User: The target is a transposase zinc-ribbon domain protein from Methanobrevibacter, possibly just one domain of it: MPRNNNESINLNLPNEEHSIELFRKIRWSEGVYCPKCHSFHVEKRGPQGRIHRYQCKDCNTNFSDFTNTIFQNSQTPIGTMFYILFNLKNKKTSQLAKETGLTRQTIYRVKKLFKEKTQTEQKIKN

The starting design is a 72-residue minibinder: DDDDEEAREIARNVYKILRAIFNFPPDGKKISPKRKKLLIEFLKEFFEVIAKNNPGFPSVDEFIRYFREFLQ

Predicted starting complex, target first:
């Protein structure tokens, strides 16, 4: 039986389904709200695969658990994303790709997205 | 103390990563107790994998203590 060293090099990441549930609880800990108008008048549109979808009743914006997050338009598992982000400074793109089983292009895209999101983020204000 | 300041800088960087991941709303300067508890749970689940691959990172208990202090 062939061994596949490209899937994961002993990362032992948490279960993805559990990770998505915890992500959802954290993001919506104050209630589900519209990312555009901040209204809490939100209708749940039911699941689509591994995420939940919603519609704002006040401005009709459609959104999901991942809208406006680094996971938007990404199939990268939550644990894998977290691992990549913590190791961006200490590991090369080729090493992260080997460890995670993702392409170097995907690792580069994550790095670019994170840089963009953190460029608007200031250090903690006094 | 230099060691304390370095640990606080690690906590600041971790929080920056968490904000990118969760895209929290503008909620002023405070994080609700519920969100804080859930973030700690999240970090405990993922931290062992991350720390294993970053020599010199604090122990899980030390990191969580600094992170809680930072969130206040």
């Amino acid at each position: 039986m062939p061994r596949n060293n490209n899937e994961s090099i002993n990362l032992n990441l948490p279960n993805e389904e559990h990770s998505i549930e915890l992500f959802r609880k954290i993001r919506w800990s104050e209630g589900v709200y519209c990312p555009k108008c901040h209204s809490f008048h939100v209708e749940k549109r039911g699941p689509q695969g591994r995420i939940h979808r919603y519609q704002c009743k006040d401005c009709n914006t459609n959104f999901s658990d991942f809208t406006n997050t680094i996971f938007q338009n990404s199939q990268t598992p939550i644990g894998t994303m977290f691992y990549i982000l913590f190791n961006l400074k200490n590991k090369k793109t080729s090493q992260l790709a080997k460890e995670t089983g993702l392409t170097r292009q995907t690792i580069y895209r994550v790095k670019k997205l994170f840089k963009e999101k953190t460029q608007t983020e200031q250090k903690i204000k006094n | 103390d230099d060691d304390d300041e370095e640990a606080r800088e690690i906590a600041r960087n971790v929080y920056k990563i968490l904000r990118a991941i969760f895209n929290f709303p503008p909620d002023g300067k405070k994080i609700s107790p519920k969100r804080k508890k859930l973030l700690i749970e999240f970090l405990k689940e993922f931290f062992e994998v991350i720390a294993k691959n970053n020599p010199g990172f604090p122990s899980v208990d030390e990191f969580i203590r600094y992170f809680r202090e930072f969130l206040q």

Where does it sit?

Model: Its first two helices cover a largely helical, hydrophobic surface that includes target F23, I26, F82, F86 and F114. All structures and binding changes here are computed rather than measured, reflecting how a prediction model judges each mutant's interface.

User: With the start as the working design, take binder mutations R12E, F22Q and F46N. R12 has no lasting contact, F22 meets target F23 and I26, and F46 meets target P14, G79 and F82. Would they tighten or loosen the grip?

Model: Loosen it, in the prediction. Q22 and N46 only graze the target, and the binder shifts. Replacing two aromatic rings with amides probably costs hydrophobic packing, though no single mutation can be blamed.

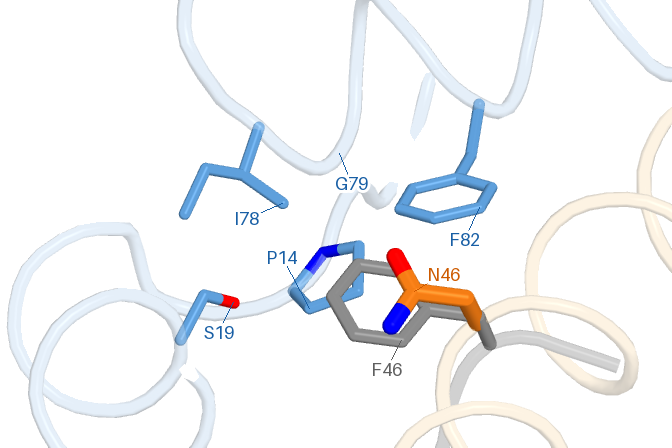
Binder F46N near target P14, G79 and F82, with the old side chain gray, the new one orange and target residues blue. Here and below, any dashes link polar atoms that lie close in one sampled model; the discussion ignores those that don't recur across predictions.

User: Binder A20 touches target F114 and K117, and F22 touches target F23 and I26. True or false: A20V with F22L changes binding very little.

Model: False; predicted binding deteriorates. Both keep their partners, but binder F24 loses target I26, and binder R19 comes near the like-charged target K125. Leucine may fill the ring's space poorly, or valine may crowd its neighbors.

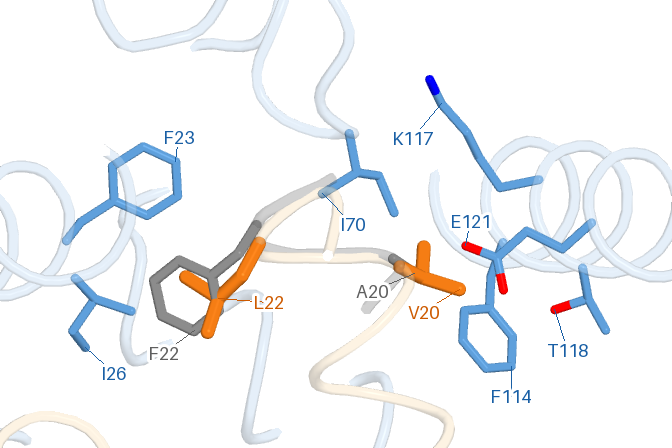
Binder A20V and F22L with target F23, I26, F114 and K117.

User: Binder K29 has no stable contact, L39 touches target I26, and F42 lies against target L22, I26, I78 and F82. How should K29R, L39V and F42V together rank against the working design?

Model: Below it in predicted binding. R29 stays free and V39 keeps its contact, but V42 misses target I78 and F82, and the binder moves. Valine seems too short to span this patch.

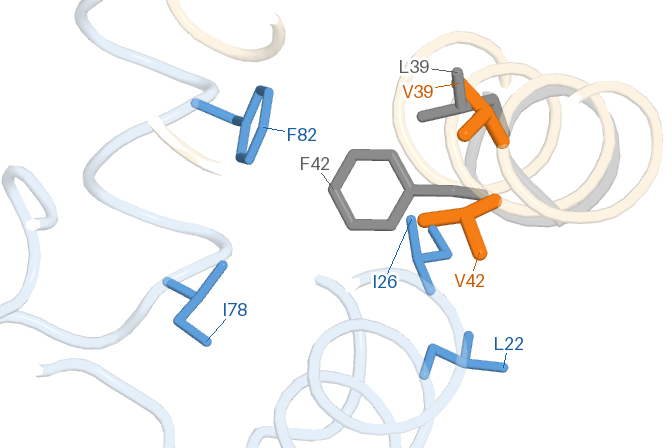
Binder F42V and L39V with target L22, I26, I78 and F82.

User: Binder N53 rests on target Y83. How does N53Y stack up?

Model: Roughly level in modelled binding. Tyrosine adds target L11 while binder V49 loses it, so one contact may simply replace another.

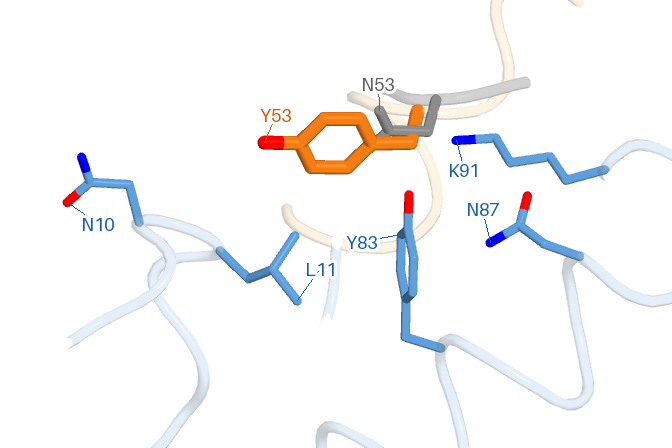
Binder N53Y with target L11 and Y83.

User: Binder I50 touches target F82 and F86. Would I50F tighten or loosen the grip?

Model: Neither, the prediction suggests. The ring meets target Y83, F86 and N87 but gives up F82, apparently an even trade.

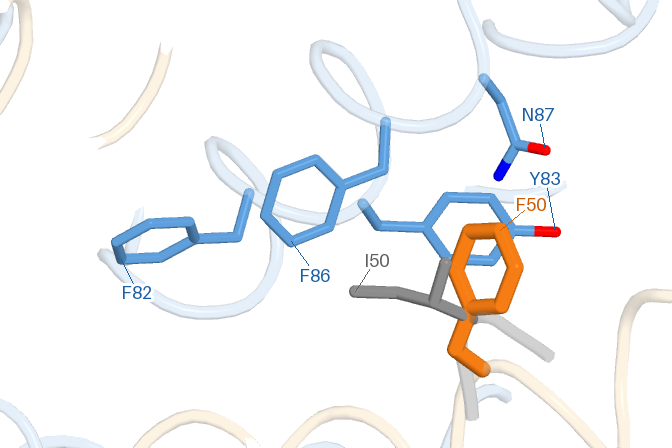
Binder I50F with target F82, Y83, F86 and N87.

User: Binder K16 touches target T118, E41 touches target L22, and F42 spans target L22, I26, I78 and F82. True or false: K16E, E41K and F42N together change binding very little.

Model: False; computed binding deteriorates. The binder shifts, E16 only brushes the target, K41 disengages, and N42 reaches just target K25 and I26. Losing the F42 ring is again a plausible cause, though the charge reversals may contribute.

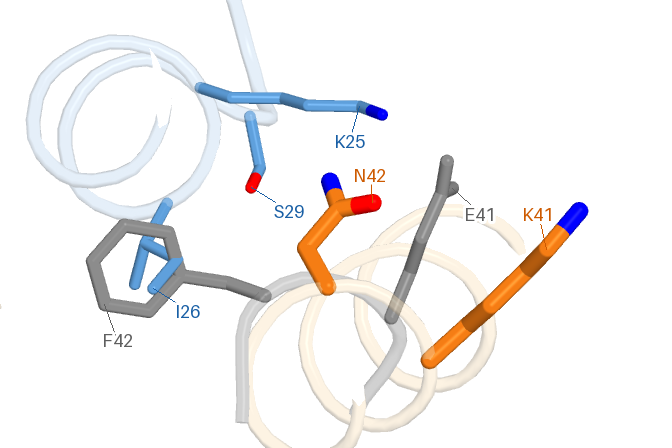
Binder F42N and E41K near target K25, I26 and S29, with the old binder laid onto the new pose.

User: Binder R35 hydrogen-bonds to target S29. Where should R35Y rank?

Model: Level with the working design in predicted binding. The pose changes, and tyrosine lies against target I26 and S29, perhaps making up for the lost hydrogen bond.

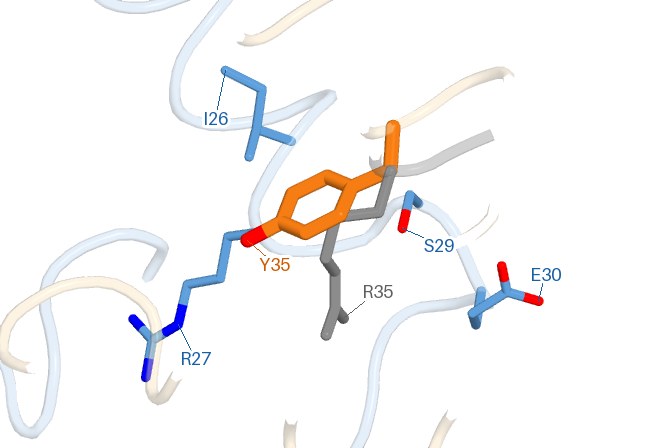
Binder R35Y with target I26 and S29.

User: Binder I21 sits among target F23, F71, F82 and L85. How does I21M stack up against the working design, still the starting sequence?

Model: Ahead of it in predicted binding, so I21M is carried forward. Methionine keeps only target F71 and F82, while binder I10 gains target F86. A flexible, unbranched chain may settle more easily between aromatic rings, though the contacts alone don't explain the gain.

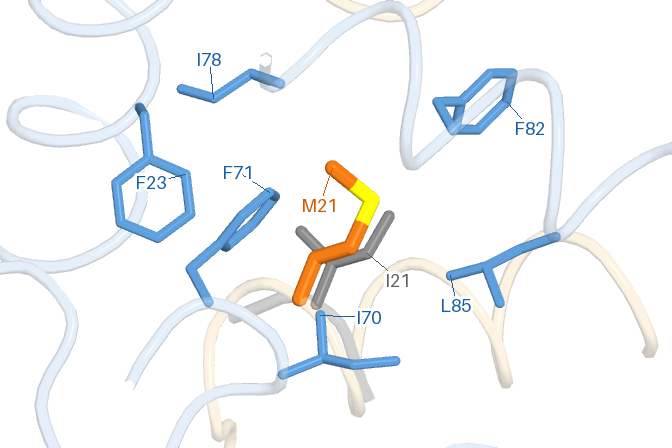
Binder I21M with target F23, F71, F82 and L85.

User: Binder V14 touches target F86, K29 has no regular partner, and F46 meets target P14, G79 and F82. Would V14A, K29R and F46N tighten or loosen the grip?

Model: Tighten it, by the prediction, and all three join the working design. A14 still touches target F86, N46 keeps target P14 and F82, and binder V49 regains target Y83. The source of the gain is unclear. Since F46N is tolerated here, F22Q becomes the stronger suspect in the first mutant, although the backgrounds differ.

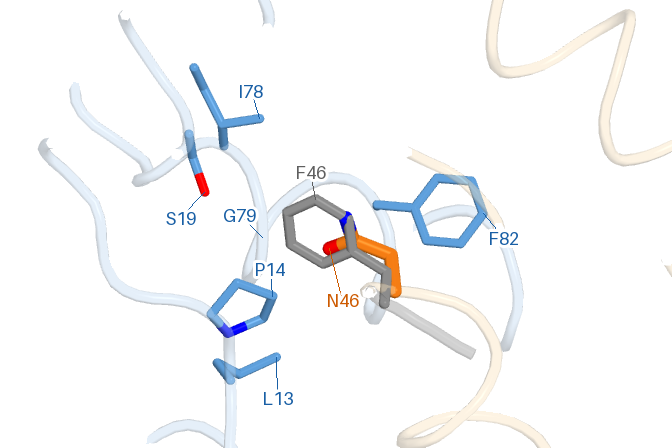
Binder F46N with target P14, G79 and F82.

User: Binder F22 now contacts target F23, I26 and R27. True or false: F22L alone changes binding very little.

Model: False; predicted binding deteriorates sharply. Leucine still touches target F23 and I26 and makes a backbone hydrogen bond to target R27, but binder F24 loses target I26 and binder A14 loses target F86. The broad ring probably supplies a fit that leucine cannot, consistent with both earlier mutants that replaced it.

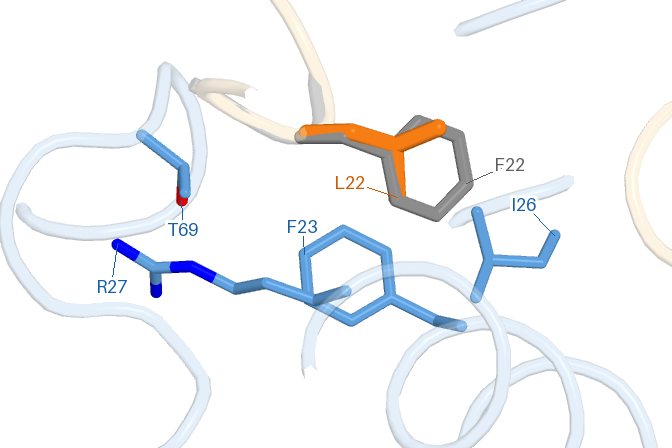
Binder F22L with target F23, I26 and R27.

User: Binder M21 touches target F71 and F82. How should M21F rank?

Model: Level with the working design in computed binding. The ring adds target I70, I78 and M81, so touching more residues need not help. Its bulk may offset the extra packing, and methionine stays.

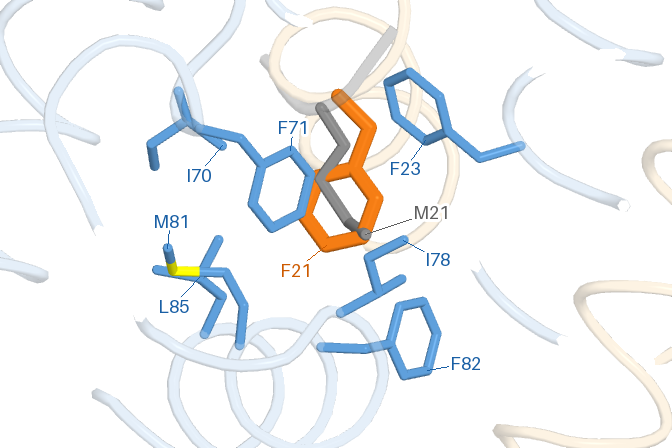
Binder M21F with target I70, F71, I78, M81 and F82.

User: Binder A20 touches target F114 and shares a backbone hydrogen bond with target I70. Binder S32 hydrogen-bonds to target E30, and F57 touches target F86. How does the A20N, S32V, F57M mutant stack up?

Model: Roughly level in the prediction, so it is not kept. Both hydrogen bonds go, while contacts with target F114, E30 and F86 persist. Those bonds appear dispensable in this combination.

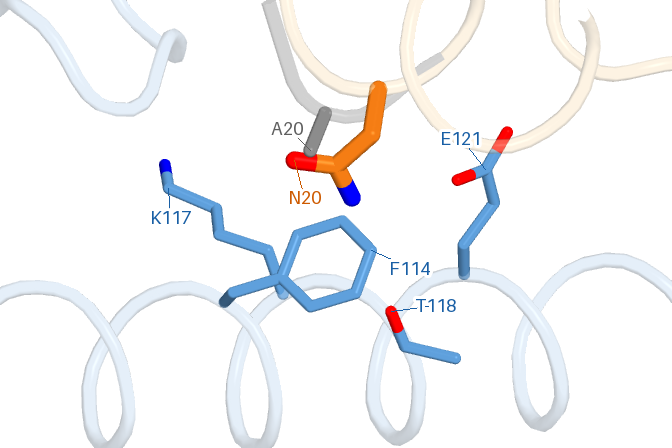
Binder A20N with target F114 and K117.

User: Next are A20D, E45I and N54Y. Binder A20 meets target I70 and F114, while binder E45 and N54 hydrogen-bond to target H18 and N87, respectively. Would the grip tighten or loosen?

Model: It is predicted to loosen greatly. D20 only grazes target K117, I45 touches target H18 without the hydrogen bond, and Y54 turns to target N90 and K91. Aspartate is a poor helix former and may be costly beside hydrophobic target F114, but the other mutations could matter too.

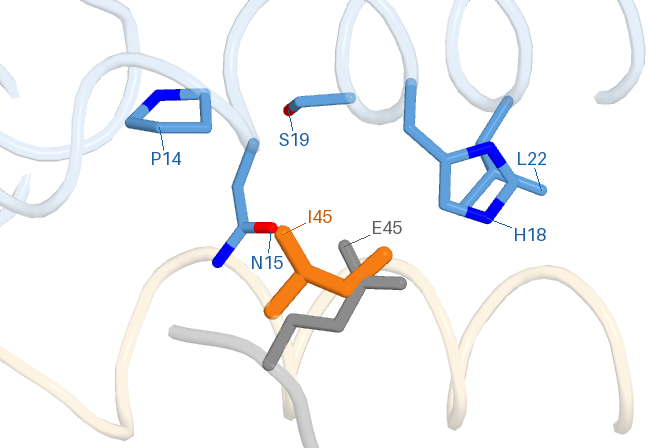
Binder E45I with target P14, H18 and L22.

User: True or false: A20L alone, replacing that same alanine beside target I70 and F114, changes binding very little.

Model: True, as modelled, so alanine stays. Leucine reaches target F114, K117 and E121, but the backbone bond goes and binder K16 loses target F114 and T118. There seems to be room here, so size alone is unlikely to explain the previous result.

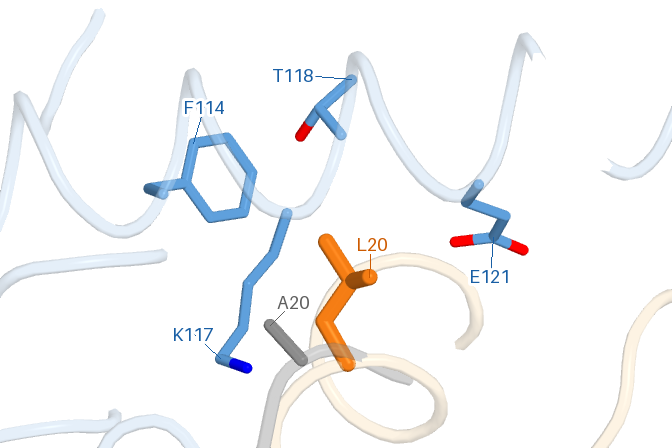
Binder A20L with target F114, K117 and E121.

User: Binder F24 touches target I26, and I50 now touches target F82, Y83 and F86. How should F24L with I50L rank?

Model: Above the working design in predicted binding, and both are carried forward. L24 has no persistent contact, L50 keeps the same partners, and binder K34 gains a hydrogen bond to the backbone of target S29. Leucine may suit the helix at 50 better, or the loop at 24 may relax; the effects can't be separated.

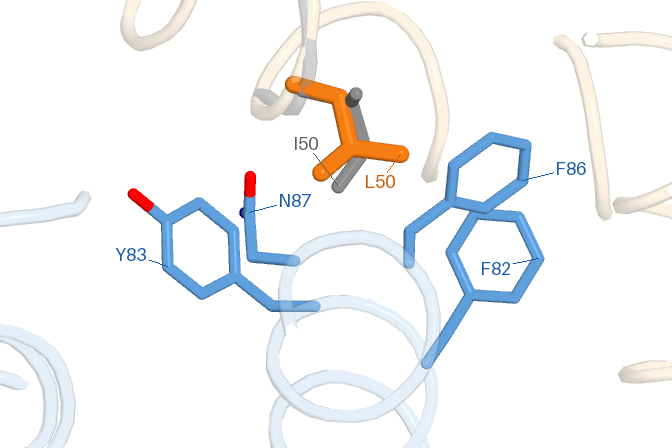
Binder I50L with target F82, Y83 and F86.

User: With binder L50 against target F82, Y83 and F86, how does L50V stack up?

Model: Roughly level in expected binding, so leucine stays. Valine reaches the same rings, suggesting that this position accepts hydrophobic side chains of several sizes.

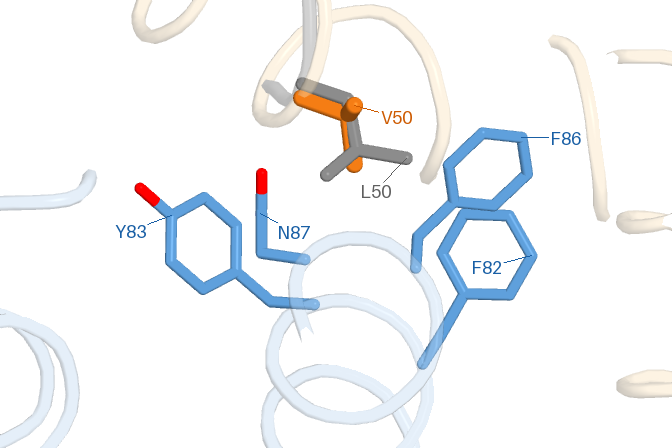
Binder L50V with target F82, Y83 and F86.

User: Binder F63, in the third helix, only brushes target F86. Would F63S tighten or loosen the grip?

Model: Likely neither, according to the prediction, and it is not kept. Serine makes no lasting contact, but there was probably little to lose at this edge.

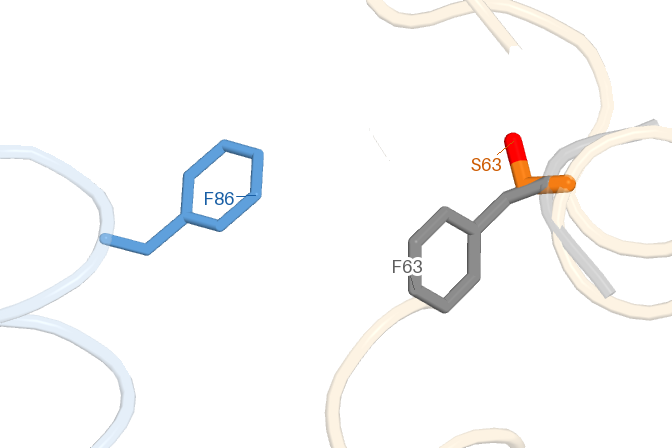
Binder F63S with target F86.

User: Which design is best overall?

Model: The one carrying V14A, I21M, F24L, K29R, F46N and I50L, with a confidently modelled interface and far better predicted binding than the start: DDDDEEAREIARNAYKILRAMFNLPPDGRKISPKRKKLLIEFLKENFEVLAKNNPGFPSVDEFIRYFREFLQ

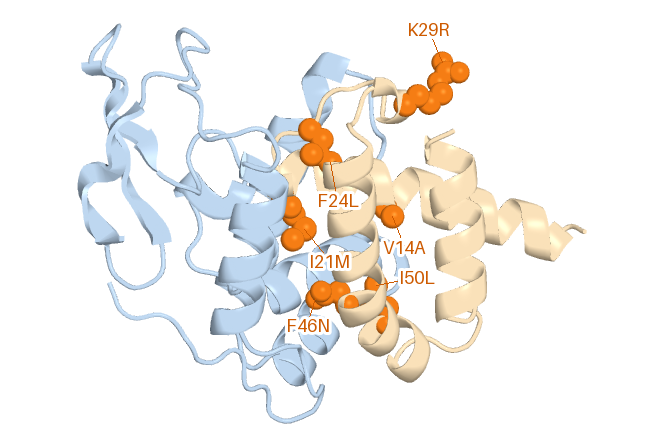
The whole final complex, target pale blue and binder pale orange, with side chains that differ from the start as orange spheres.

User: What does this target want from a binder?

Model: The predictions favor a hydrophobic core with a polar rim. The clearest preference is for phenylalanine at binder 22, against target F23 and I26. Phenylalanine also looks favored at binder 42, bridging target L22, I26, I78 and F82, though it is never changed alone. At binder 21, methionine beats isoleucine and phenylalanine does about as well as methionine. Binder 50 takes various hydrophobic residues against the target's aromatic rings, and binder I17, never varied, covers target F82, L85, F86 and F114.

At the rim, binder R19 pairs with target E121, binder R35 with target S29, and binder E45 with target H18, though none of these bonds is shown to be essential. Binder 20, 53 and 63 tolerate some change. The predictions argue against smaller or polar residues at binder 22 and 42, and against combining A20D, E45I and N54Y.